Side-chain edits to a minibinder against competence protein ComK

The binder covers a largely helical surface of the competence protein ComK, where aromatic side chains lie among polar and charged ones. The starting design, a minibinder of 77 residues, meets this surface with its first two helices and the loop between them. All structures and outcomes described here are model predictions, and none has been checked by experiment.

Target sequence: MVIRPAFDDDDQRNGSEIIRFDKTRIQNPFKVQKIIERSCKFYGNTYLGKKAETNRITGISSKPPILLTPLFPTYFFPTHSDRQNENIWLNMHYIESIKELKNRKCKVTFINNESIILHVSYHSLWHQYNNSIFYYYMVDKQSRMISKNPDQPIDYNKATLNVFEALTRYSLFEDK

Starting binder: MTIEERAAKLGKKAGDEIPDTTKLLMGLYMALNTGQWKKVKKIVEELFEKFKEKFGDKKPNEKQQFEDLLADIEEKI

Structure prediction before any mutation:
Amino acid sequence: MVIRPAFDDDDQRNGSEIIRFDKTRIQNPFKVQKIIERSCKFYGNTYLGKKAETNRITGISSKPPILLTPLFPTYFFPTHSDRQNENIWLNMHYIESIKELKNRKCKVTFINNESIILHVSYHSLWHQYNNSIFYYYMVDKQSRMISKNPDQPIDYNKATLNVFEALTRYSLFEDK
Amino acid sequence: MTIEERAAKLGKKAGDEIPDTTKLLMGLYMALNTGQWKKVKKIVEELFEKFKEKFGDKKPNEKQQFEDLLADIEEKI
């Protein structure tokens, strides 16, 4: 559901935290952006390639959402620029609601009833979420066009792997 | 642009300006991708009402785009 910076007792950034749909929290020594980059490589493309794909399909160039694999729900959107250390990646499919709070905070509630508080403006977060919904639509449109042409050689409908499990398992395995 | 592309782009633009429209936008996109034009009409009408409620007489170009789109959707039905 979430890939965010982790902090030690001195509020110093100490790797990343992955919050899974089953509510487990996984600490990781790698920074948030490293996790995303390794996950992209696992599915056979660079992170820059994934951003370019989003731009080609949707025209979105600023803080674009990415799709890790079309085989299962892996639409992730960033809360900030990917160059910023405070950036958080959210899985679009698990979000139930986004509520505005005081002091430029948001409460994100997920479909499993977990909630997190983000220090980001409501309109900025909503815009990023709406970008990911639009990207989902455009990819779904493309997929339906391919399904109407049965001579297409690619069948990715067999995806059974949970996105959070894939990110955790394979990101750690890419350390050679 | 096709009527489908116009509806999707206008929906995206409206959604950027009007928070809490997730269910409307997902419904619009699904109805567009499955050719359910009566449902597209209903959702675009609801988005247009929310747009008018938020912006009143502001943004006349977008208001005209809604009106033109609804007229063209009616011809599809």

In the first helix, binder A8 rests against target Y137, while K12, G15 and D16 hydrogen-bond to the stretch from W126 to N131. Loop residue P19 lies against Y122 and W126. In the second helix, T22, M26, Y29 and N33 follow the target from Y129 to R144. Throughout, residues numbered up to 77 are the binder's and higher numbers are the target's. Each round edits the best design so far, called the parent, and is compared with it.

Round 1 makes G15A in the first helix, where glycine forms a backbone hydrogen bond with W126. The predicted consequence is that binding worsens. Alanine keeps that bond and L25 gains contact with N130, but K12 loses its backbone hydrogen bond to N130. In this parent, the added methyl group may disturb the seating of the helix.

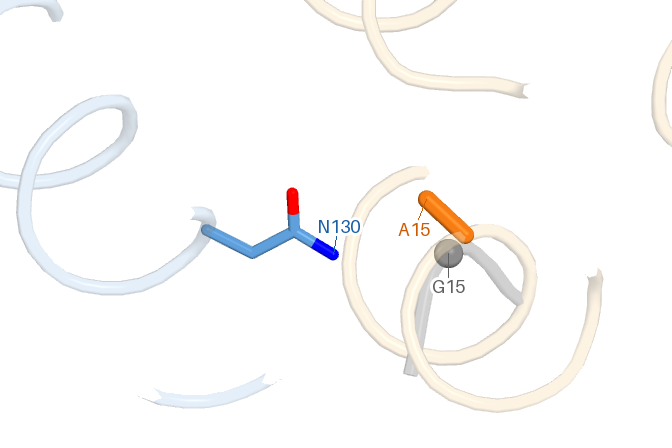
G15A near target N130, with the old binder laid onto the new pose; in close-ups the old side chain is gray, the new one orange and target residues blue. In every panel, a dashed line is a polar contact in that particular model; the description keeps to bonds found in a majority of the models.

Round 2 combines A8V and D20S. A8 rests against Y137, and loop residue D20 grazes I98, Y122 and W126. Predicted affinity declines from that of the parent. The variant has no reliable placement on the target. Branched valine may fit poorly in the helix beside Y137, but the loop edit could equally be responsible.

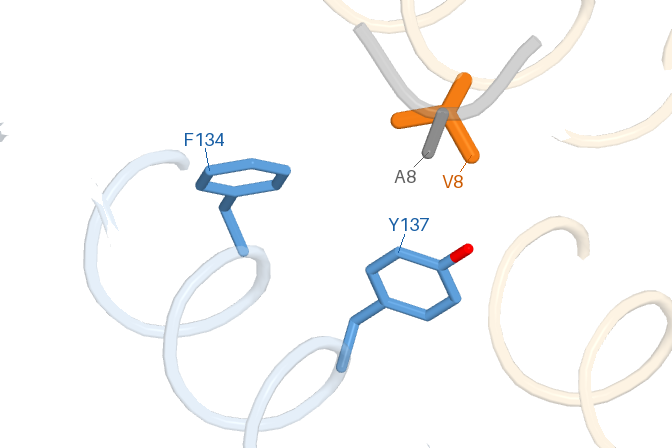
A8V with target F134 and Y137.

Round 3 alters the second helix with L25T and N33M. L25 only brushes N130, whereas N33 lies against Y137, K141 and R144 and hydrogen-bonds to D140. Here the edits lower predicted binding. The pose shifts, with T25 bonding to N130, M33 lying against Y136, Y137 and D140, and E4 and E5 reaching the target. These gains apparently fail to repay the loss of the D140 hydrogen bond and of the backbone bonds from K12 and G15.

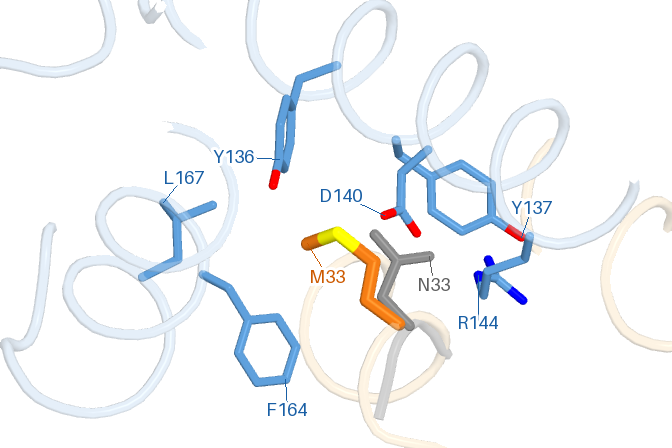
N33M with target Y136, Y137, D140 and R144, the old binder laid onto the new pose.

Round 4 introduces D16E and M26Q. D16 hydrogen-bonds to H127 and N130, and M26 sits against I133 and Y136. Modelled binding becomes much worse, and no dependable pose emerges. A longer acid may overshoot its partners, and a polar amide may suit the hydrophobic patch poorly, but the two effects cannot be separated.

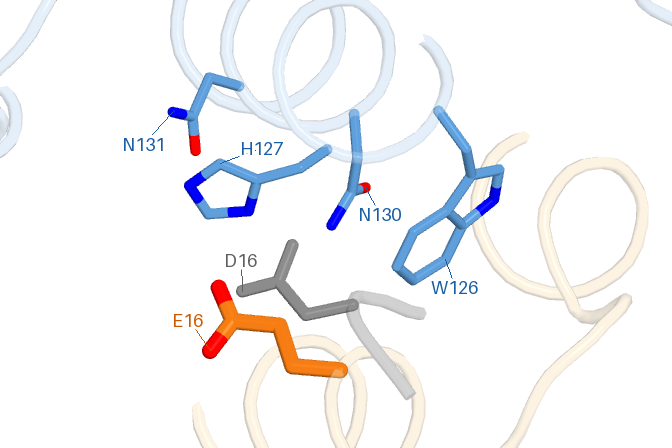
D16E with target W126, H127, N130 and N131.

Round 5 pairs E17Q with T22N. E17 has no lasting target contact, while T22, early in the second helix, touches Y129 and I133. Predicted affinity improves on the parent's. N22 lies against W126 and Y129 and hydrogen-bonds to the latter, although M26 leaves Y136. Since Q17 remains uninvolved, the amide of N22 is the likelier cause, though it is not isolated. Both edits are carried forward.

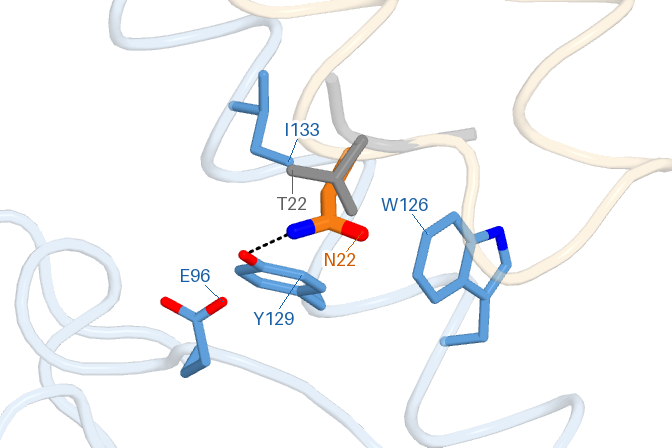
T22N with target E96, W126, Y129 and I133.

Round 6 makes T21A and N22G. Loop residue T21 skims W126, and N22 holds the contacts just described. Here predicted binding falls sharply. A21 still skims W126, but G22 hardly reaches the target and P19 loses its contact with W126. Removing the amide that bonds to Y129 is a plausible cause, and glycine may also loosen the helix.

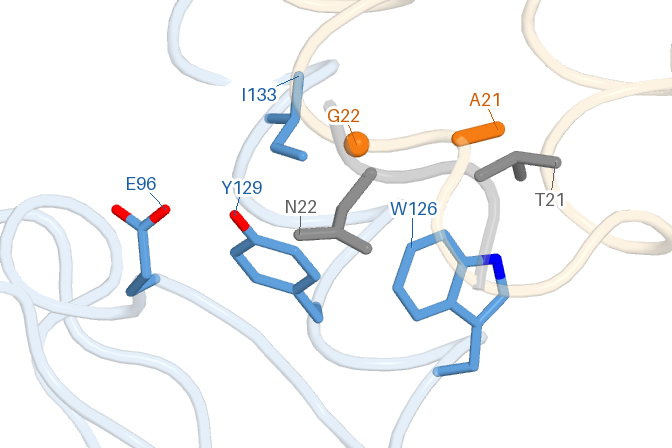
N22G and T21A with target E96, W126, Y129 and I133.

Round 7 combines L25N and Y29L. L25 has only slight contact with N130, while Y29 spans I133, F134 and Y137. Binding is predicted to worsen greatly, and the binder cannot be placed with confidence. Leucine probably covers this hydrophobic patch less well than a tyrosine ring, though the polar substitution at 25 may share the responsibility.

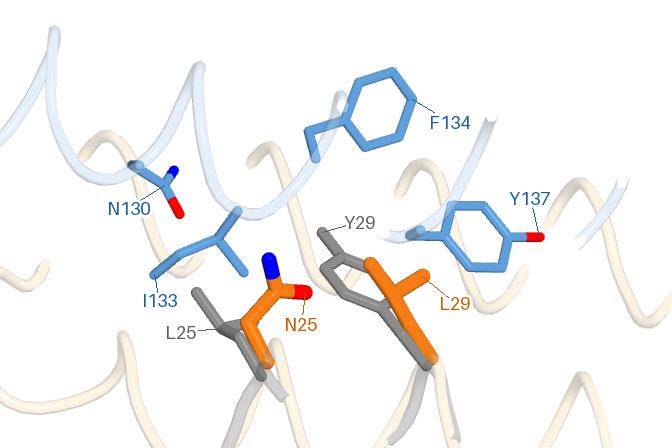
Y29L and L25N with target N130, I133, F134 and Y137, the variant laid onto the earlier design's pose.

Round 8 changes the loop through P19K and D20L. In this parent P19 lies against Y122 and W126, and D20 hydrogen-bonds to Y122. Computed affinity shows a steep decline. K19 stays against Y122 and forms a salt bridge with E100, and M26 regains Y136. However, L20 merely grazes W126, and K23 loses a salt bridge with E96. The new ion pair seems a poor exchange for the lost polar contacts and the rigidity of proline.

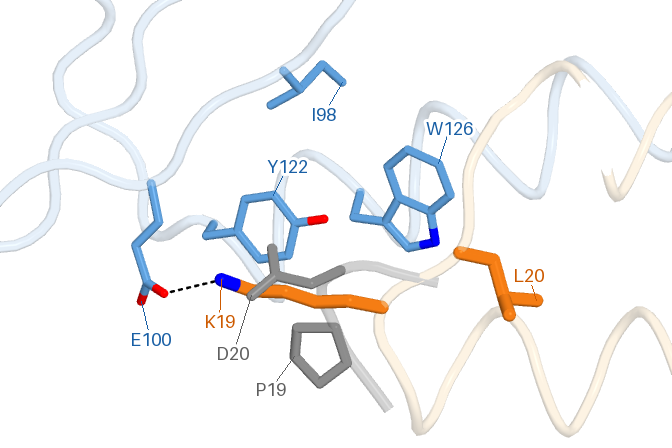
P19K and D20L with target I98, E100, Y122 and W126.

Round 9 makes E5D and K12T in the first helix. E5 brushes K141, while K12 hydrogen-bonds to N131 and lies along F134. Here the pair greatly lowers predicted binding. D5 forms a salt bridge with K141, but T12 scarcely reaches F134, and the bonds from D16 to N130 and D20 to Y122 disappear. Threonine is probably too short to replace lysine, which offers both a nonpolar stem and a polar tip.

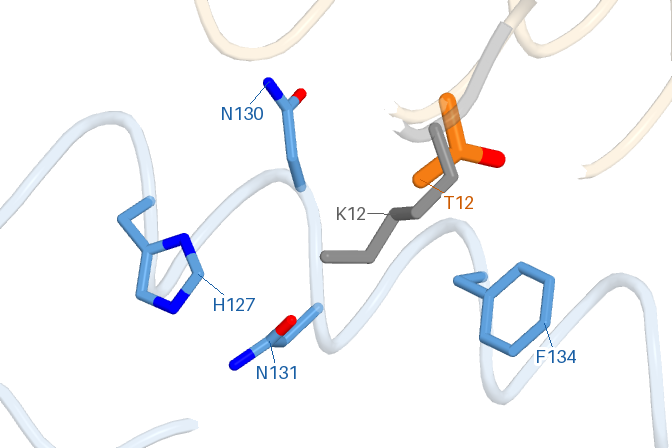
K12T with target H127, N130, N131 and F134.

Round 10 applies G15A to the parent that now carries Q17 and N22, where glycine still bonds to W126 through its backbone. Predicted binding improves greatly. A15 retains the bond and L25 settles against N130 and I133, although P19 leaves W126 and D20 loses its bond to Y122. The reversal from round 1 shows that the effect depends on the earlier edits. Perhaps N22 seats the binder so that the helix-favoring alanine can be accommodated. A15 is carried forward.

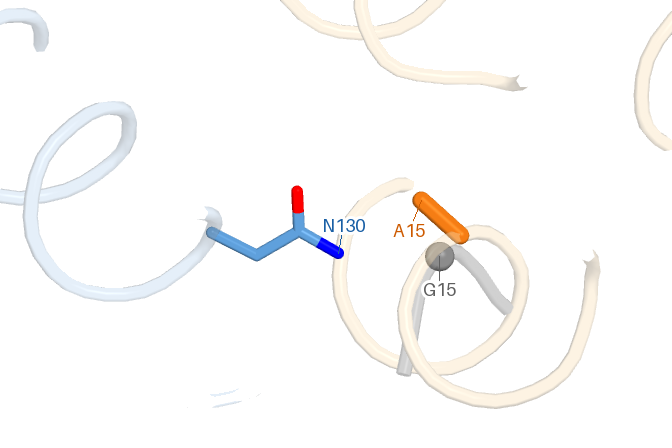
G15A near target N130, the old binder laid onto the new pose.

Round 11 introduces E4R and L32Q, one in each helix. E4 lightly touches Y137, and L32 rests against the same ring. Expected affinity falls far below the parent's, with no trustworthy pose. Arginine may be repelled near target K141, or glutamine may remove useful hydrophobic cover from Y137.

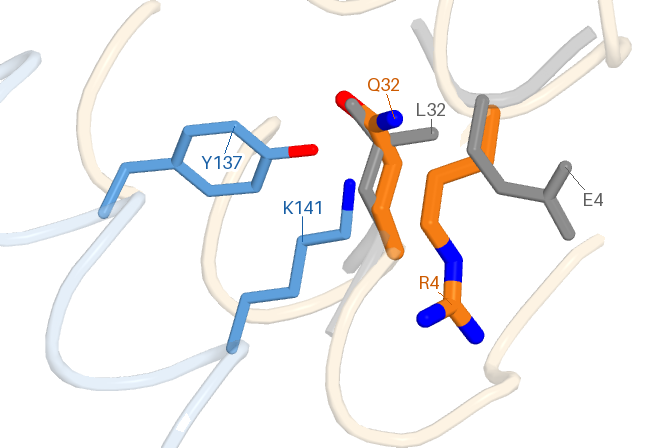
E4R and L32Q with target Y137 and K141.

Round 12 pairs A15M with M30S. A15 contributes its backbone bond to W126, and M30 makes no consistent target contact. Here the edits raise predicted binding. M15 keeps the bond and extends across W126, Y129, N130 and I133. K12 recovers its backbone bond to N130 and M26 reaches Y129, while L25 leaves N130. With S30 still uninvolved, the likely explanation is that flexible methionine fills space that alanine leaves empty, although the edits are not tried separately. Both are carried forward.

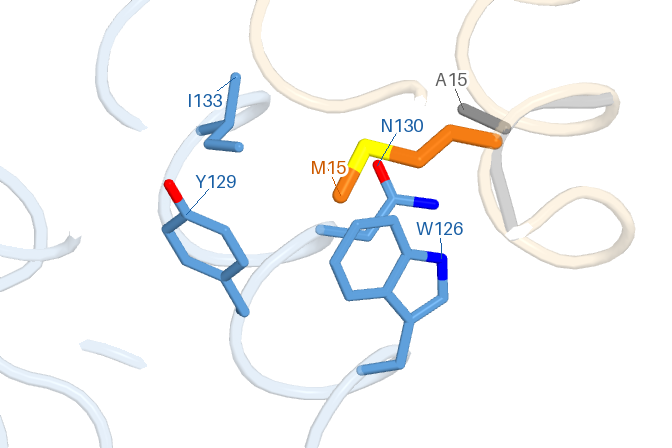
A15M with target W126, Y129, N130 and I133.

Round 13 combines E5D and M26F. E5 grazes K141, and M26 lies against Y129 and I133. Modelled binding holds at about the parent's level. D5 again pairs with K141, while F26 keeps I133 and trades Y129 for M92 and Y136. Position 26 seems to tolerate another large hydrophobic residue, unless the two edits offset each other. The parent is retained.

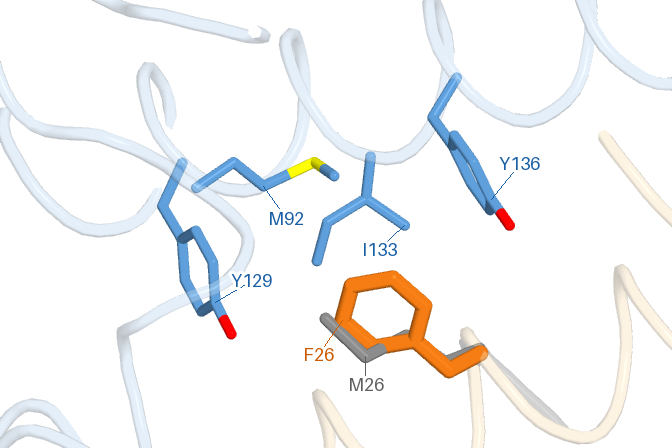
M26F with target M92, Y129, I133 and Y136.

Round 14 makes N22M alone. In this parent N22 touches W126 and Y129 and hydrogen-bonds to both Y129 and the backbone of E96. Predicted affinity declines steeply. M22 retains only contact with Y129, L25 leaves I133, and the salt bridges from D20 to K99 and K23 to E96 are lost. Together with the threonine and glycine variants, this suggests that the asparagine amide anchors this end of the helix and positions its charged neighbors.

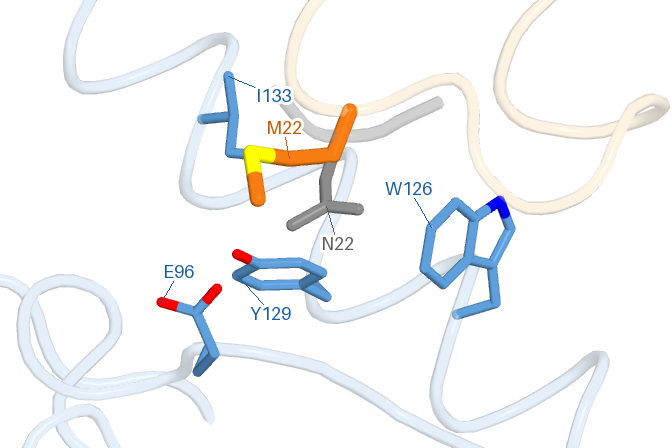
N22M with target E96, W126, Y129 and I133.

Round 15 makes M15H, replacing the side chain that spreads over W126, Y129, N130 and I133. Here the edit markedly lowers predicted binding. Histidine keeps the backbone bond, touches W126 and N130, and even adds a hydrogen bond to N130, but it loses Y129 and I133. A rigid, polar ring apparently fits this site less well than a flexible nonpolar chain.

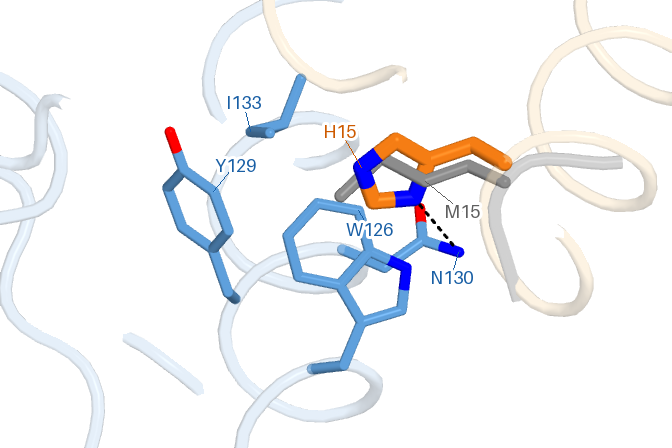
M15H with target W126, Y129, N130 and I133.

Round 16 makes L32F in the second helix, where leucine now only brushes Y137. Binding is predicted to become much worse. F32 finds no stable contact with the target, and L25 loses I133. These small changes do not explain so large an effect, though the ring might disturb the binder's own packing.

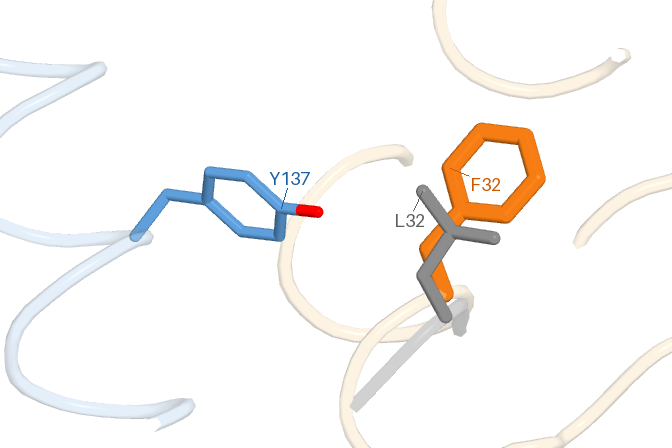
L32F with target Y137.

Round 17 combines M15F and N33F. M15 covers the patch between W126 and I133. N33 lies against Y137, K141 and R144 and hydrogen-bonds to D140 and the backbone of Y137. Computed affinity drops far below the parent's, and no credible pose is found. A rigid ring may fit poorly at 15, as histidine seems to, while phenylalanine at 33 cannot supply the hydrogen bonds of asparagine. Either could account for the decline.

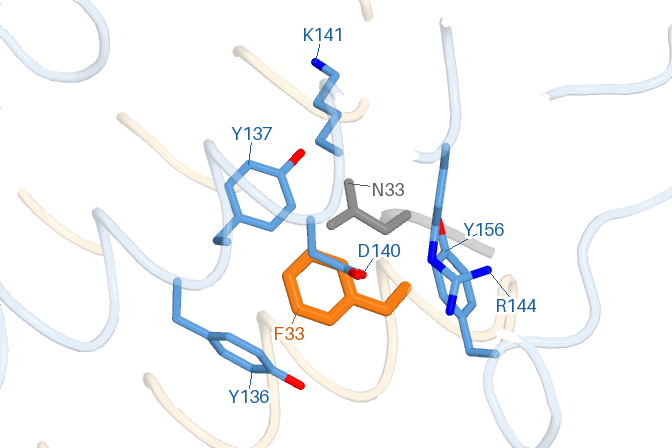
N33F with target Y136, Y137, D140, K141 and R144.

The best design overall is that of round 12, which differs from the start by G15M, E17Q, T22N and M30S. Its modelled interface is confident, and it is predicted to bind far better than the starting design.

Final binder: MTIEERAAKLGKKAMDQIPDTNKLLMGLYSALNTGQWKKVKKIVEELFEKFKEKFGDKKPNEKQQFEDLLADIEEKI

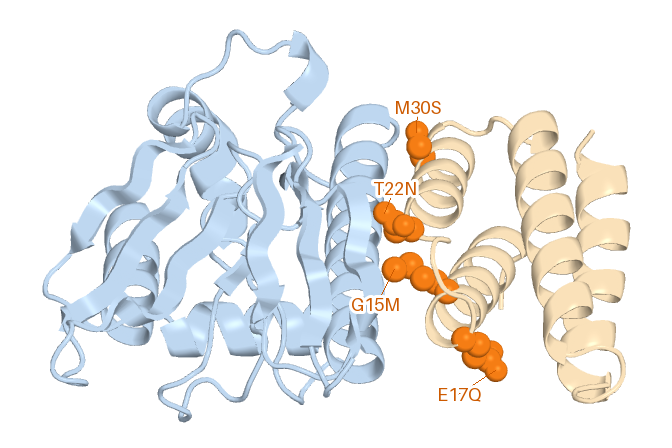
The final complex, with the target pale blue, the binder pale orange and the side chains that differ from the start shown as orange spheres.

The predictions favor a binder with a hydrophobic center and precisely placed polar groups around it. At the center, position 15 does best with flexible methionine against target W126, Y129, N130 and I133, although enlargement beyond glycine is favored only in designs carrying Q17 and N22. L25, a large nonpolar residue at 26 and aromatic Y29 extend the cover over I133, F134 and Y137. The clearest polar preference is for asparagine at 22, bonding to Y129 and the backbone of E96, flanked by D20 and K23 paired with K99 and E96. On the weaker evidence of paired edits, the predictions also favor keeping small A8, rigid P19, long K12 beside N131 and F134, short acidic D16 at H127 and N130, and N33 at D140. They argue against rings at 15 and 32, against nonpolar replacements for either interface asparagine, and against accepting a new salt bridge or hydrogen bond at the cost of established contacts.